# Recognizing a mixed polar and aromatic surface on an acetyltransferase

A surface that mixes aromatic rings with charged and amide side chains poses a double problem: a binder must cover the nonpolar patches while compensating the polar groups it removes from water. Here that surface belongs to ribosomal protein S18-alanine N-acetyltransferase from Candidatus Bathyarchaeota archaeon, and its partner is a helical minibinder of 94 residues. All structures and effects on binding come from computational prediction, not measurement.

Target sequence: MEFRIRRATFEDLNSLVEIEAECFTDEAFTKNQLEYCLKSSDFVSLVALVDEKIVGFIIGSIEILGNETAGHVYTLDIMKEYRKKGFGGKLLDSFESILVEKGVRTVYLEVRVDNIPARRLYSKHGYRPFKTLKDYYEPKVDAVMLRKFLRP

Starting binder: MSEEEKKKKKREEAKELAKEAEELYEELKNAPEEEKKKKIKELFKKYLEKAKENKSVRRVMGQAIIKFAGTFKGAREVLDEALEKLSILEEQDQ

The two are predicted to dock like this:
């Protein structure tokens, strides 16, 4: 079993749509939104491959947050049968490395308070809560904002 | 003279809209869902009107749509409508 990570390309779109739909329901990015991320160099999009099959992906960007830049993870998806193998963490590590290379020192994201597996993953990778968003998800599920300070 | 001044004015307009979007983004984090949808729709209607004649606005509009969609999950359909309209404008220039 050979694992690798590479930049996502436009040809990956349908695979990403399928994985996103498996991972999310009402909160899924639409095909149009995923396509926009893949077409624009303003976004950092990576795919994880096992034996050349796309099994997960991460999309985020570098944003201006007040007077500083920060990374923002928009989605991190792993196909169900490939979960709990460290692939989500490896995608996150690769994303963070790109941000460090670009001089970014802070990364943040939002996660449902009830998404325990995702919260555990982020906690293991040094993300810490810094804000609660009331009634952020439908139907009235809070989100927690998590933040990590990156080291070169 | 007027070519470089036109580009500067267009970039300044895009920066003003991006600042307006950032301020709304922070305001809406704790807002009721119906207020979020209403104000997001109003913001991106304003973006679209400006984007018709200002390509710098198109770029910041696209970035704002994805940022808002990533944060305000209940507004993704409203934001997808805005994105489709933006894509139509970008196709006309390609």
């Amino acid at each position: 079993m050979e694992f690798r990570i590479r930049r996502a390309t436009f040809e990956d779109l349908n695979s990403l749509v399928e994985i996103e739909a498996e991972c999310f329901t009402d909160e899924a990015f639409t095909k149009n939104q995923l396509e926009y991320c893949l077409k624009s160099s303003d976004f950092v999009s990576l795919v994880a491959l096992v034996d050349e099959k796309i099994v997960g992906f991460i999309i985020g960007s570098i944003e201006i947050l007040g007077n500083e830049t920060a990374g923002h993870v928009y989605t991190l998806d792993i196909m169900k049968e490939y979960r709990k193998k460290g692939f989500g963490g490896k995608l996150l590590d690769s994303f963070e490395s790109i941000l460090v290379e670009k001089g970014v020192r802070t990364v943040y994201l939002e996660v449902r308070v009830d998404n325990i597996p995702a919260r555990r993953l982020y906690s293991k990778h040094g993300y810490r809560p810094f804000k609660t968003l009331k009634d952020y998800y439908e139907p009235k599920v809070d989100a927690v904002m998590l933040r990590k300070f990156l080291r070169p | 003279m007027s070519e470089e001044e036109k580009k500067k004015k267009k970039r300044e307009e895009a920066k003003e809209l991006a600042k307006e979007a950032e301020e709304l983004y922070e305001e809406l984090k704790n807002a009721p869902e119906e207020e979020k949808k209403k104000k997001i729709k109003e913001l991106f209607k304003k973006y679209l009107e400006k984007a018709k004649e200002n390509k710098s606005v198109r770029r910041v509009m696209g970035q704002a749509i994805i940022k808002f969609a990533g944060t305000f999950k209940g507004a993704r359909e409203v934001l997808d409508e805005a994105l489709e309209k933006l894509s139509i404008l970008e196709e006309q220039d390609q």

Each round makes substitutions in the current lead, the best binder so far, and is judged against it.

## Helix 3 and its surroundings

In round 1, Arg59Val/Lys67Arg is predicted to be advantageous and becomes the current lead. On binder helix 3, Val59 still rests against target Asp42 but gives up the salt bridge. Position 67 trades a salt bridge with target Glu63 for one with Glu110 and lies against target His72 and Tyr74. The binder shifts, letting its Gln63 hydrogen-bond to target Ser61. The new seating may explain the gain, though neither substitution can be credited alone.

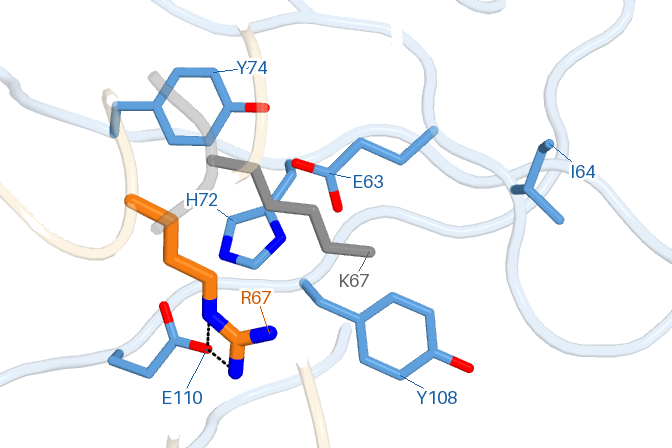
Lys67Arg, with the old side chain gray, the new one orange, and target residues including Glu63, His72, Tyr74 and Glu110 blue. Only one of the repeated predictions is pictured each time, with dashes for its possible hydrogen bonds; the text follows the consensus of the predictions, so the two can differ.

Round 2 tests Glu22Ser/Glu23Val, which is predicted to be severely damaging. Neither helix 1 position holds a steady target contact before or after, so the cause appears indirect. Binder Gln63 loses its contacts with target Ser61 and Glu63, although helix 4 gains others.

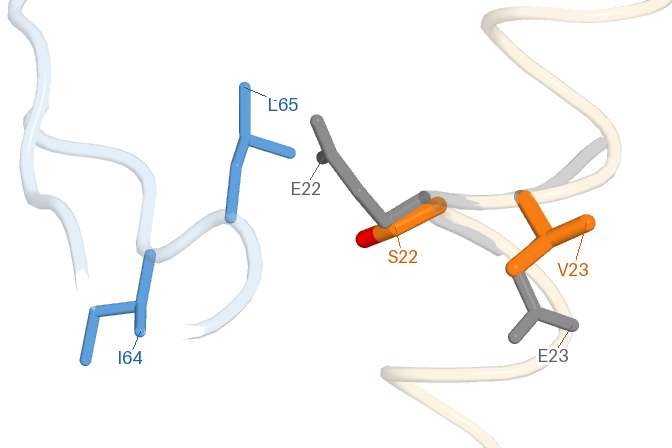
Glu22Ser/Glu23Val near target Ile64 and Leu65, with the old binder superimposed on the new pose.

In round 3, Lys55Pro/Ile66Leu/Arg67Lys is predicted to be highly damaging. Leu66 meets the same largely hydrophobic target pocket as isoleucine, formed by Phe29, Gln33, Cys37, Phe43 and Tyr74, but the binder shifts and its Lys67 only grazes target Glu63. Position 55 stays off the target. Proline could disturb helix 3, or leucine's different branching could alter the fit.

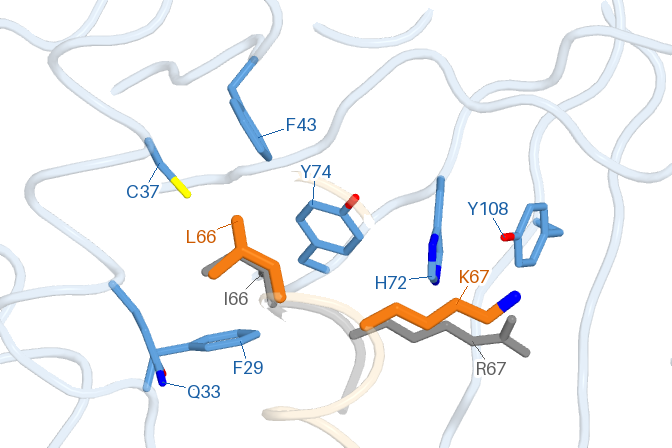
Ile66Leu/Arg67Lys among target Phe29, Phe43, His72 and Tyr74.

Round 4 brings Ala69Met/Thr71Tyr/Lys73Tyr, predicted to be strongly damaging. Binder Tyr71 reaches target Tyr136 and Tyr137, and loop position 73 sheds a positive charge near target Arg112. However, binder position 69 loses target Phe29, and binder Asp80 loses a hydrogen bond to target Gln33. The added bulk may prevent close seating.

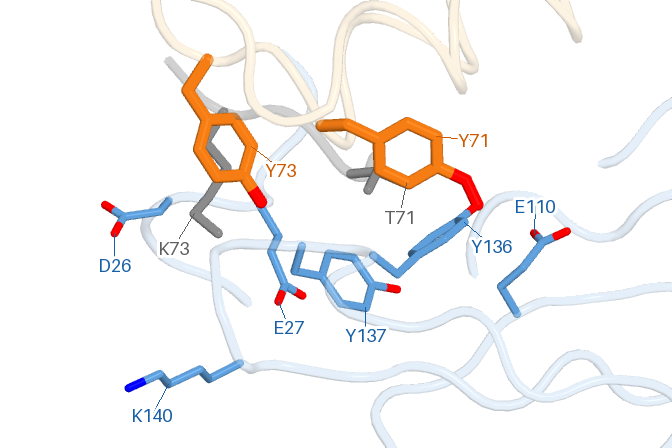
Thr71Tyr/Lys73Tyr beside target Asp26, Glu27, Tyr136 and Tyr137.

## Helix 4 and the polar flanks

Gly74Asn/Glu77Asp/Glu84Asp, in round 5, is predicted to be advantageous and is carried forward. On binder helix 4, Asp84 forms a hydrogen bond to target Asn32 that glutamate did not, perhaps because the shorter side chain holds its carboxylate more steadily. Binder positions 74 and 77 remain out of contact but could contribute indirectly.

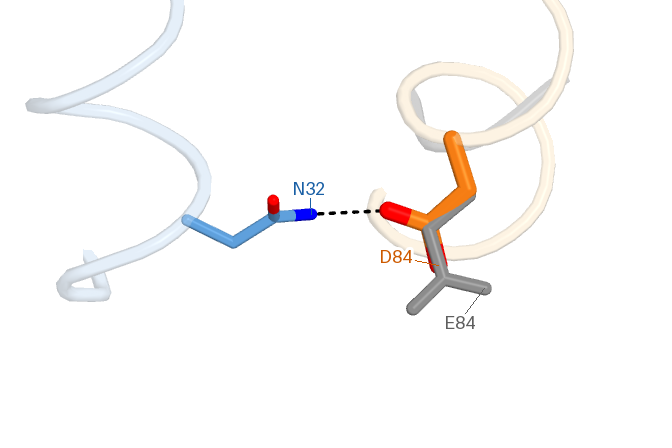
Glu84Asp beside target Asn32.

Round 6 introduces Glu26Ile/Arg67Ile/Ser87Asn, which is predicted to be severely damaging. The isoleucines remove salt bridges to target Lys131 and Glu110, respectively, and the binder shifts. Its position 87 merely exchanges a glancing contact with target Tyr36 for one with Asn32. Nonpolar side chains seem to offer little in return for the lost charge pairs.

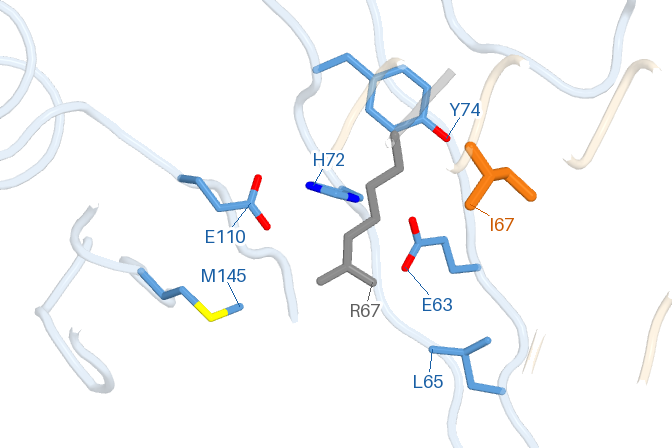
Arg67Ile among target Glu63, His72, Tyr74 and Glu110.

In round 7, Leu17Ala/Ile65Leu/Arg76Ser is predicted to be advantageous, giving a new current lead. Binder Arg76 had hydrogen-bonded to the target backbone at Asp26 and Ala28; serine bonds to target Gln33 instead. Binder Asp80 and Glu90 also settle against target Gln33 and Ser40, respectively. A small polar residue may let helix 4 fit better, although positions 17 and 65, both off the target, could also adjust the fold.

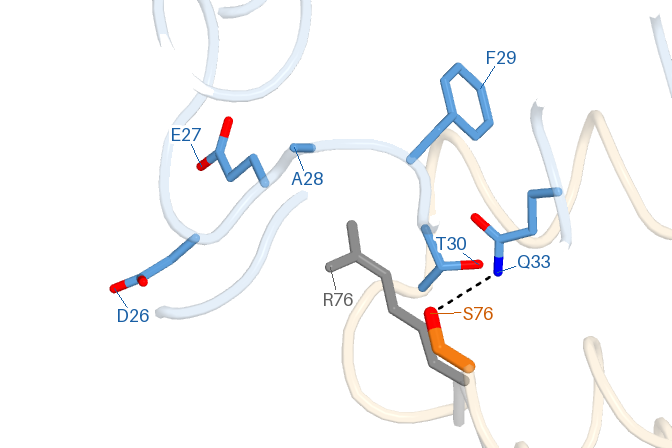
Arg76Ser with target Asp26, Ala28, Thr30 and Gln33.

Round 8 tries Glu33Gln/Gln63Met/Asp80Ala and is predicted to be highly damaging. No reliable binding arrangement emerges. In the current lead, binder Glu33 has no steady partner, whereas binder Gln63 hydrogen-bonds to the backbone of target Ile62, and binder Asp80 to target Thr30 and Gln33. Methionine and alanine side chains cannot reproduce those bonds, a plausible cause.

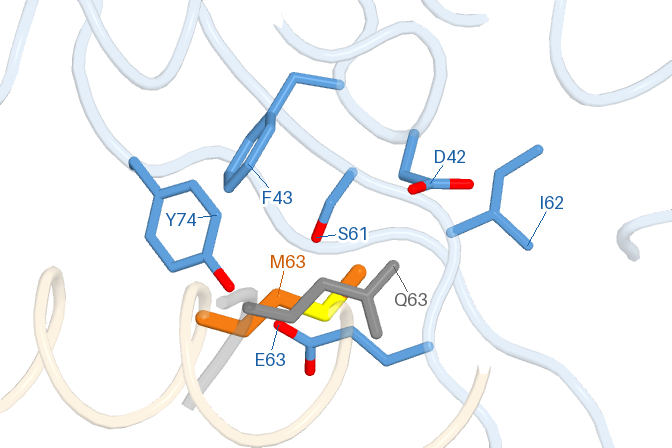
Gln63Met near target Ser61, Ile62 and Glu63.

Gly70Asp/Asp80Arg, in round 9, is predicted to be strongly damaging. Binder Asp70 touches target Phe29 but brings negative charge near target Glu110. Binder Arg80 only brushes target Asn32, abandoning the aspartate's hydrogen bonds, and binder Ser76 loses its bond to target Gln33. Both repulsion and the broken network may contribute.

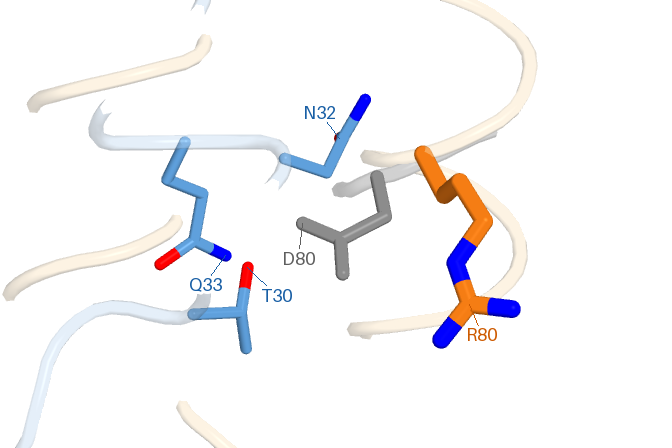
Asp80Arg opposite target Thr30, Asn32 and Gln33.

In round 10, Leu86Arg/Glu90Asp/Glu91Gln is predicted to be severely damaging. The variant cannot be placed with confidence, so only the former contacts offer clues. Binder Leu86 lay against target Tyr36, Glu90 hydrogen-bonded to target Ser40, and Glu91 paired with target Lys39. Altering all three probably unseats this end of helix 4.

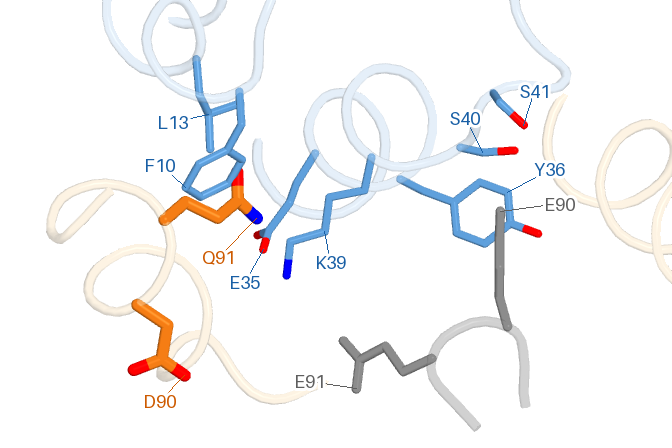
Glu90Asp/Glu91Gln near target Tyr36, Lys39 and Ser40, with the variant superimposed on the earlier design's pose.

## The target's strands and neighboring pocket

Round 11 makes Lys15Thr/Gln63Ile, predicted to be highly damaging. Binder position 15 loses only faint contacts around target Ile64. Binder Ile63 meets target Phe43 and Glu63, but its side chain cannot hydrogen-bond to the backbone of target Ile62. The salt bridge from binder Glu26 to target Lys131 also disappears. Glutamine's amide may help align the binder along this strand.

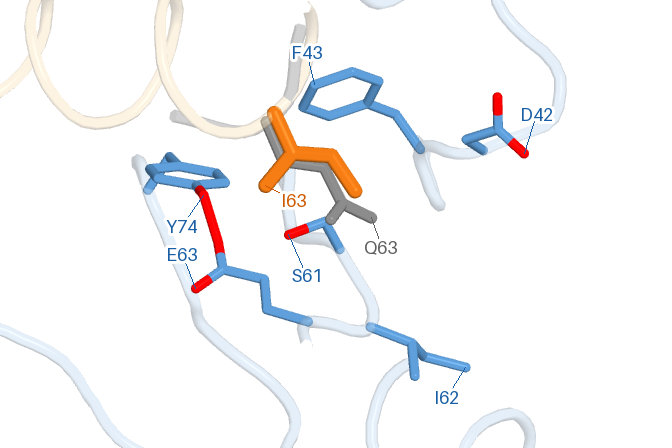
Gln63Ile beside target Phe43, Ser61, Ile62 and Glu63.

In round 12, Val59Arg/Arg67Lys/Ser76Arg restores three starting residues and is predicted to be damaging. Both arginines hydrogen-bond to the target backbone, but binder position 76 loses its bond to target Gln33. Binder Lys67 keeps target His72 without the Glu110 salt bridge. Binder Glu26, Gln63 and Asp80 each lose a contact too, suggesting a cost spread across the interface.

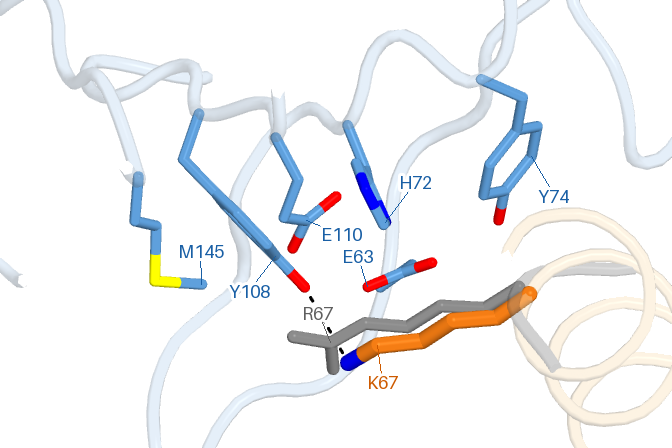
Arg67Lys with target His72, Tyr74 and Glu110.

Asn30Tyr/Gln63Arg/Leu83Met, in round 13, is predicted to be strongly damaging. The modelled complex is too uncertain to show new contacts. Previously, binder Asn30 skimmed target Lys134 and Asp135, Gln63 bonded to the target strand, and Leu83 rested on target Gln33 and Tyr36. Longer or bulkier replacements may fit these sites poorly.

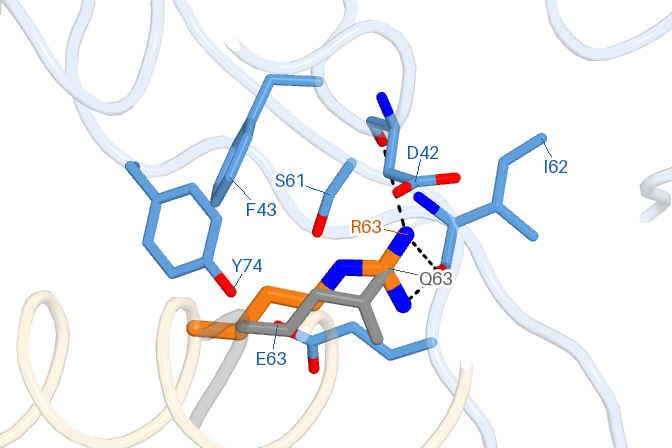
Gln63Arg near target Asp42, Ser61, Ile62 and Glu63.

Round 14 tests Ala14Thr/Glu26Trp/Ile66Ala, which is predicted to be severely damaging. No dependable placement is found. Binder Ala14 had only grazed target Ile64, but tryptophan at 26 cannot form the salt bridge to target Lys131, and alanine at 66 would leave the hydrophobic pocket underfilled. Either loss could be responsible.

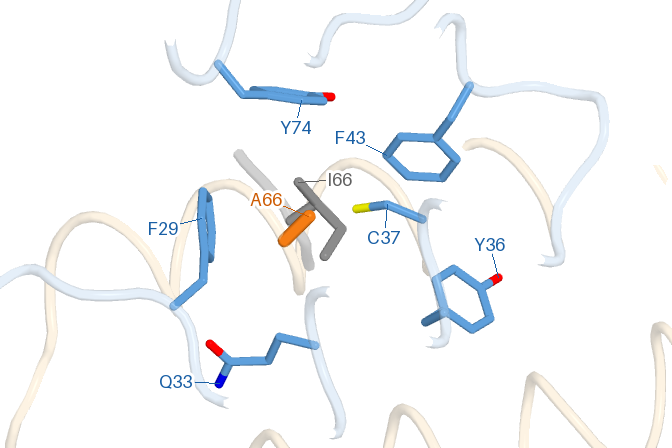
Ile66Ala among target Phe29, Tyr36, Cys37, Phe43 and Tyr74.

## Charged positions around the site

In round 15, Lys10Glu/Asn30Lys/Glu33Pro is predicted to be tolerated, with essentially no change, and the current lead stays. Binder positions 10 and 33 lack steady target contacts in either form, while position 30 loses only its light touch on target Lys134 and Asp135. Their peripheral location probably explains the tolerance.

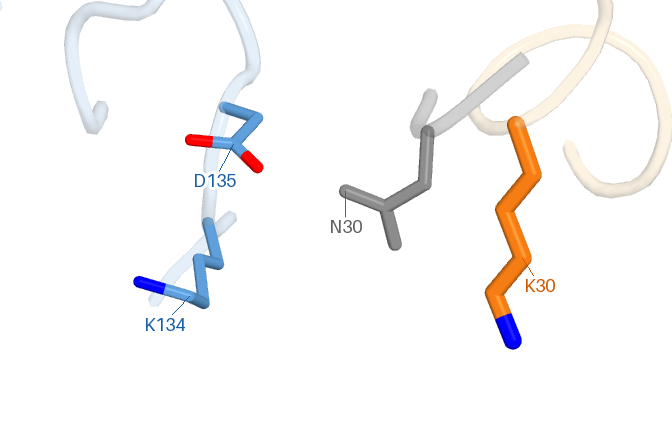
Asn30Lys near target Lys134 and Asp135.

Round 16 introduces Lys7Glu/Arg67Lys, which is predicted to be tolerated, roughly matching the current lead without replacing it. Binder position 7 remains out of contact. Binder Lys67 still lies against target His72 but lacks the salt bridge to Glu110. That bridge therefore seems dispensable here, which points toward positions 59 and 76 as the source of the loss in round 12.

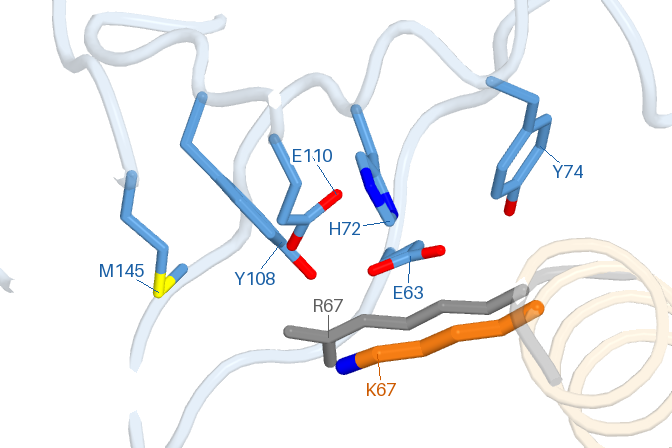
Arg67Lys among target Glu63, His72, Tyr74 and Glu110.

## The interface as a whole

The best design is the one from round 7, predicted to be far better than the start. It carries Leu17Ala/Arg59Val/Ile65Leu/Lys67Arg/Gly74Asn/Arg76Ser/Glu77Asp/Glu84Asp.

Final binder: MSEEEKKKKKREEAKEAAKEAEELYEELKNAPEEEKKKKIKELFKKYLEKAKENKSVRVVMGQALIRFAGTFKNASDVLDEALDKLSILEEQDQ

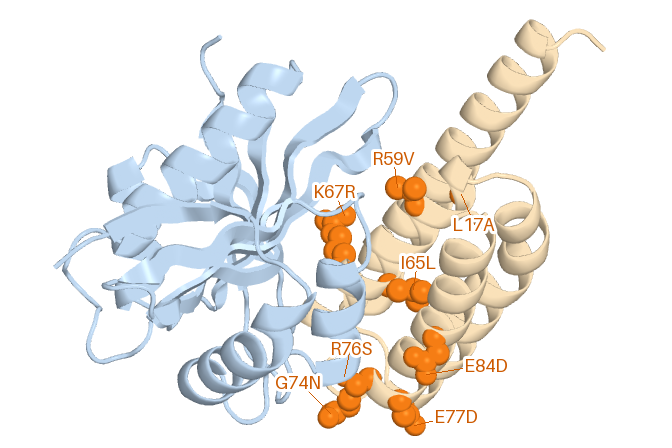
The final complex, with the target pale blue, the binder pale orange and side chains that differ from the start as orange spheres.

The predictions favor a hydrophobic center flanked by well-placed polar groups, although grouped substitutions leave individual roles inferred. On binder helix 3, they favor isoleucine at 66 for the aromatic pocket, glutamine at 63 for the target's strand backbone, and valine at 59. Position 67 appears to suit a long, basic side chain against target His72, either arginine or lysine.

On binder helix 4, they favor short polar residues, Ser76, Asp80 and Asp84, facing target Thr30, Asn32 and Gln33, with leucines at 83 and 86 covering target Tyr36. At the edges, binder glutamates at 26, 90 and 91 meet target Lys131, Ser40 and Lys39.

They disfavor designs that put nonpolar residues or arginine at binder positions 63 or 80, shrink 66, add bulk at 69 and 71, or bring an acid near target Glu110. Even residues without target contacts call for care, as replacing binder Glu22 and Glu23 together is predicted to be very costly.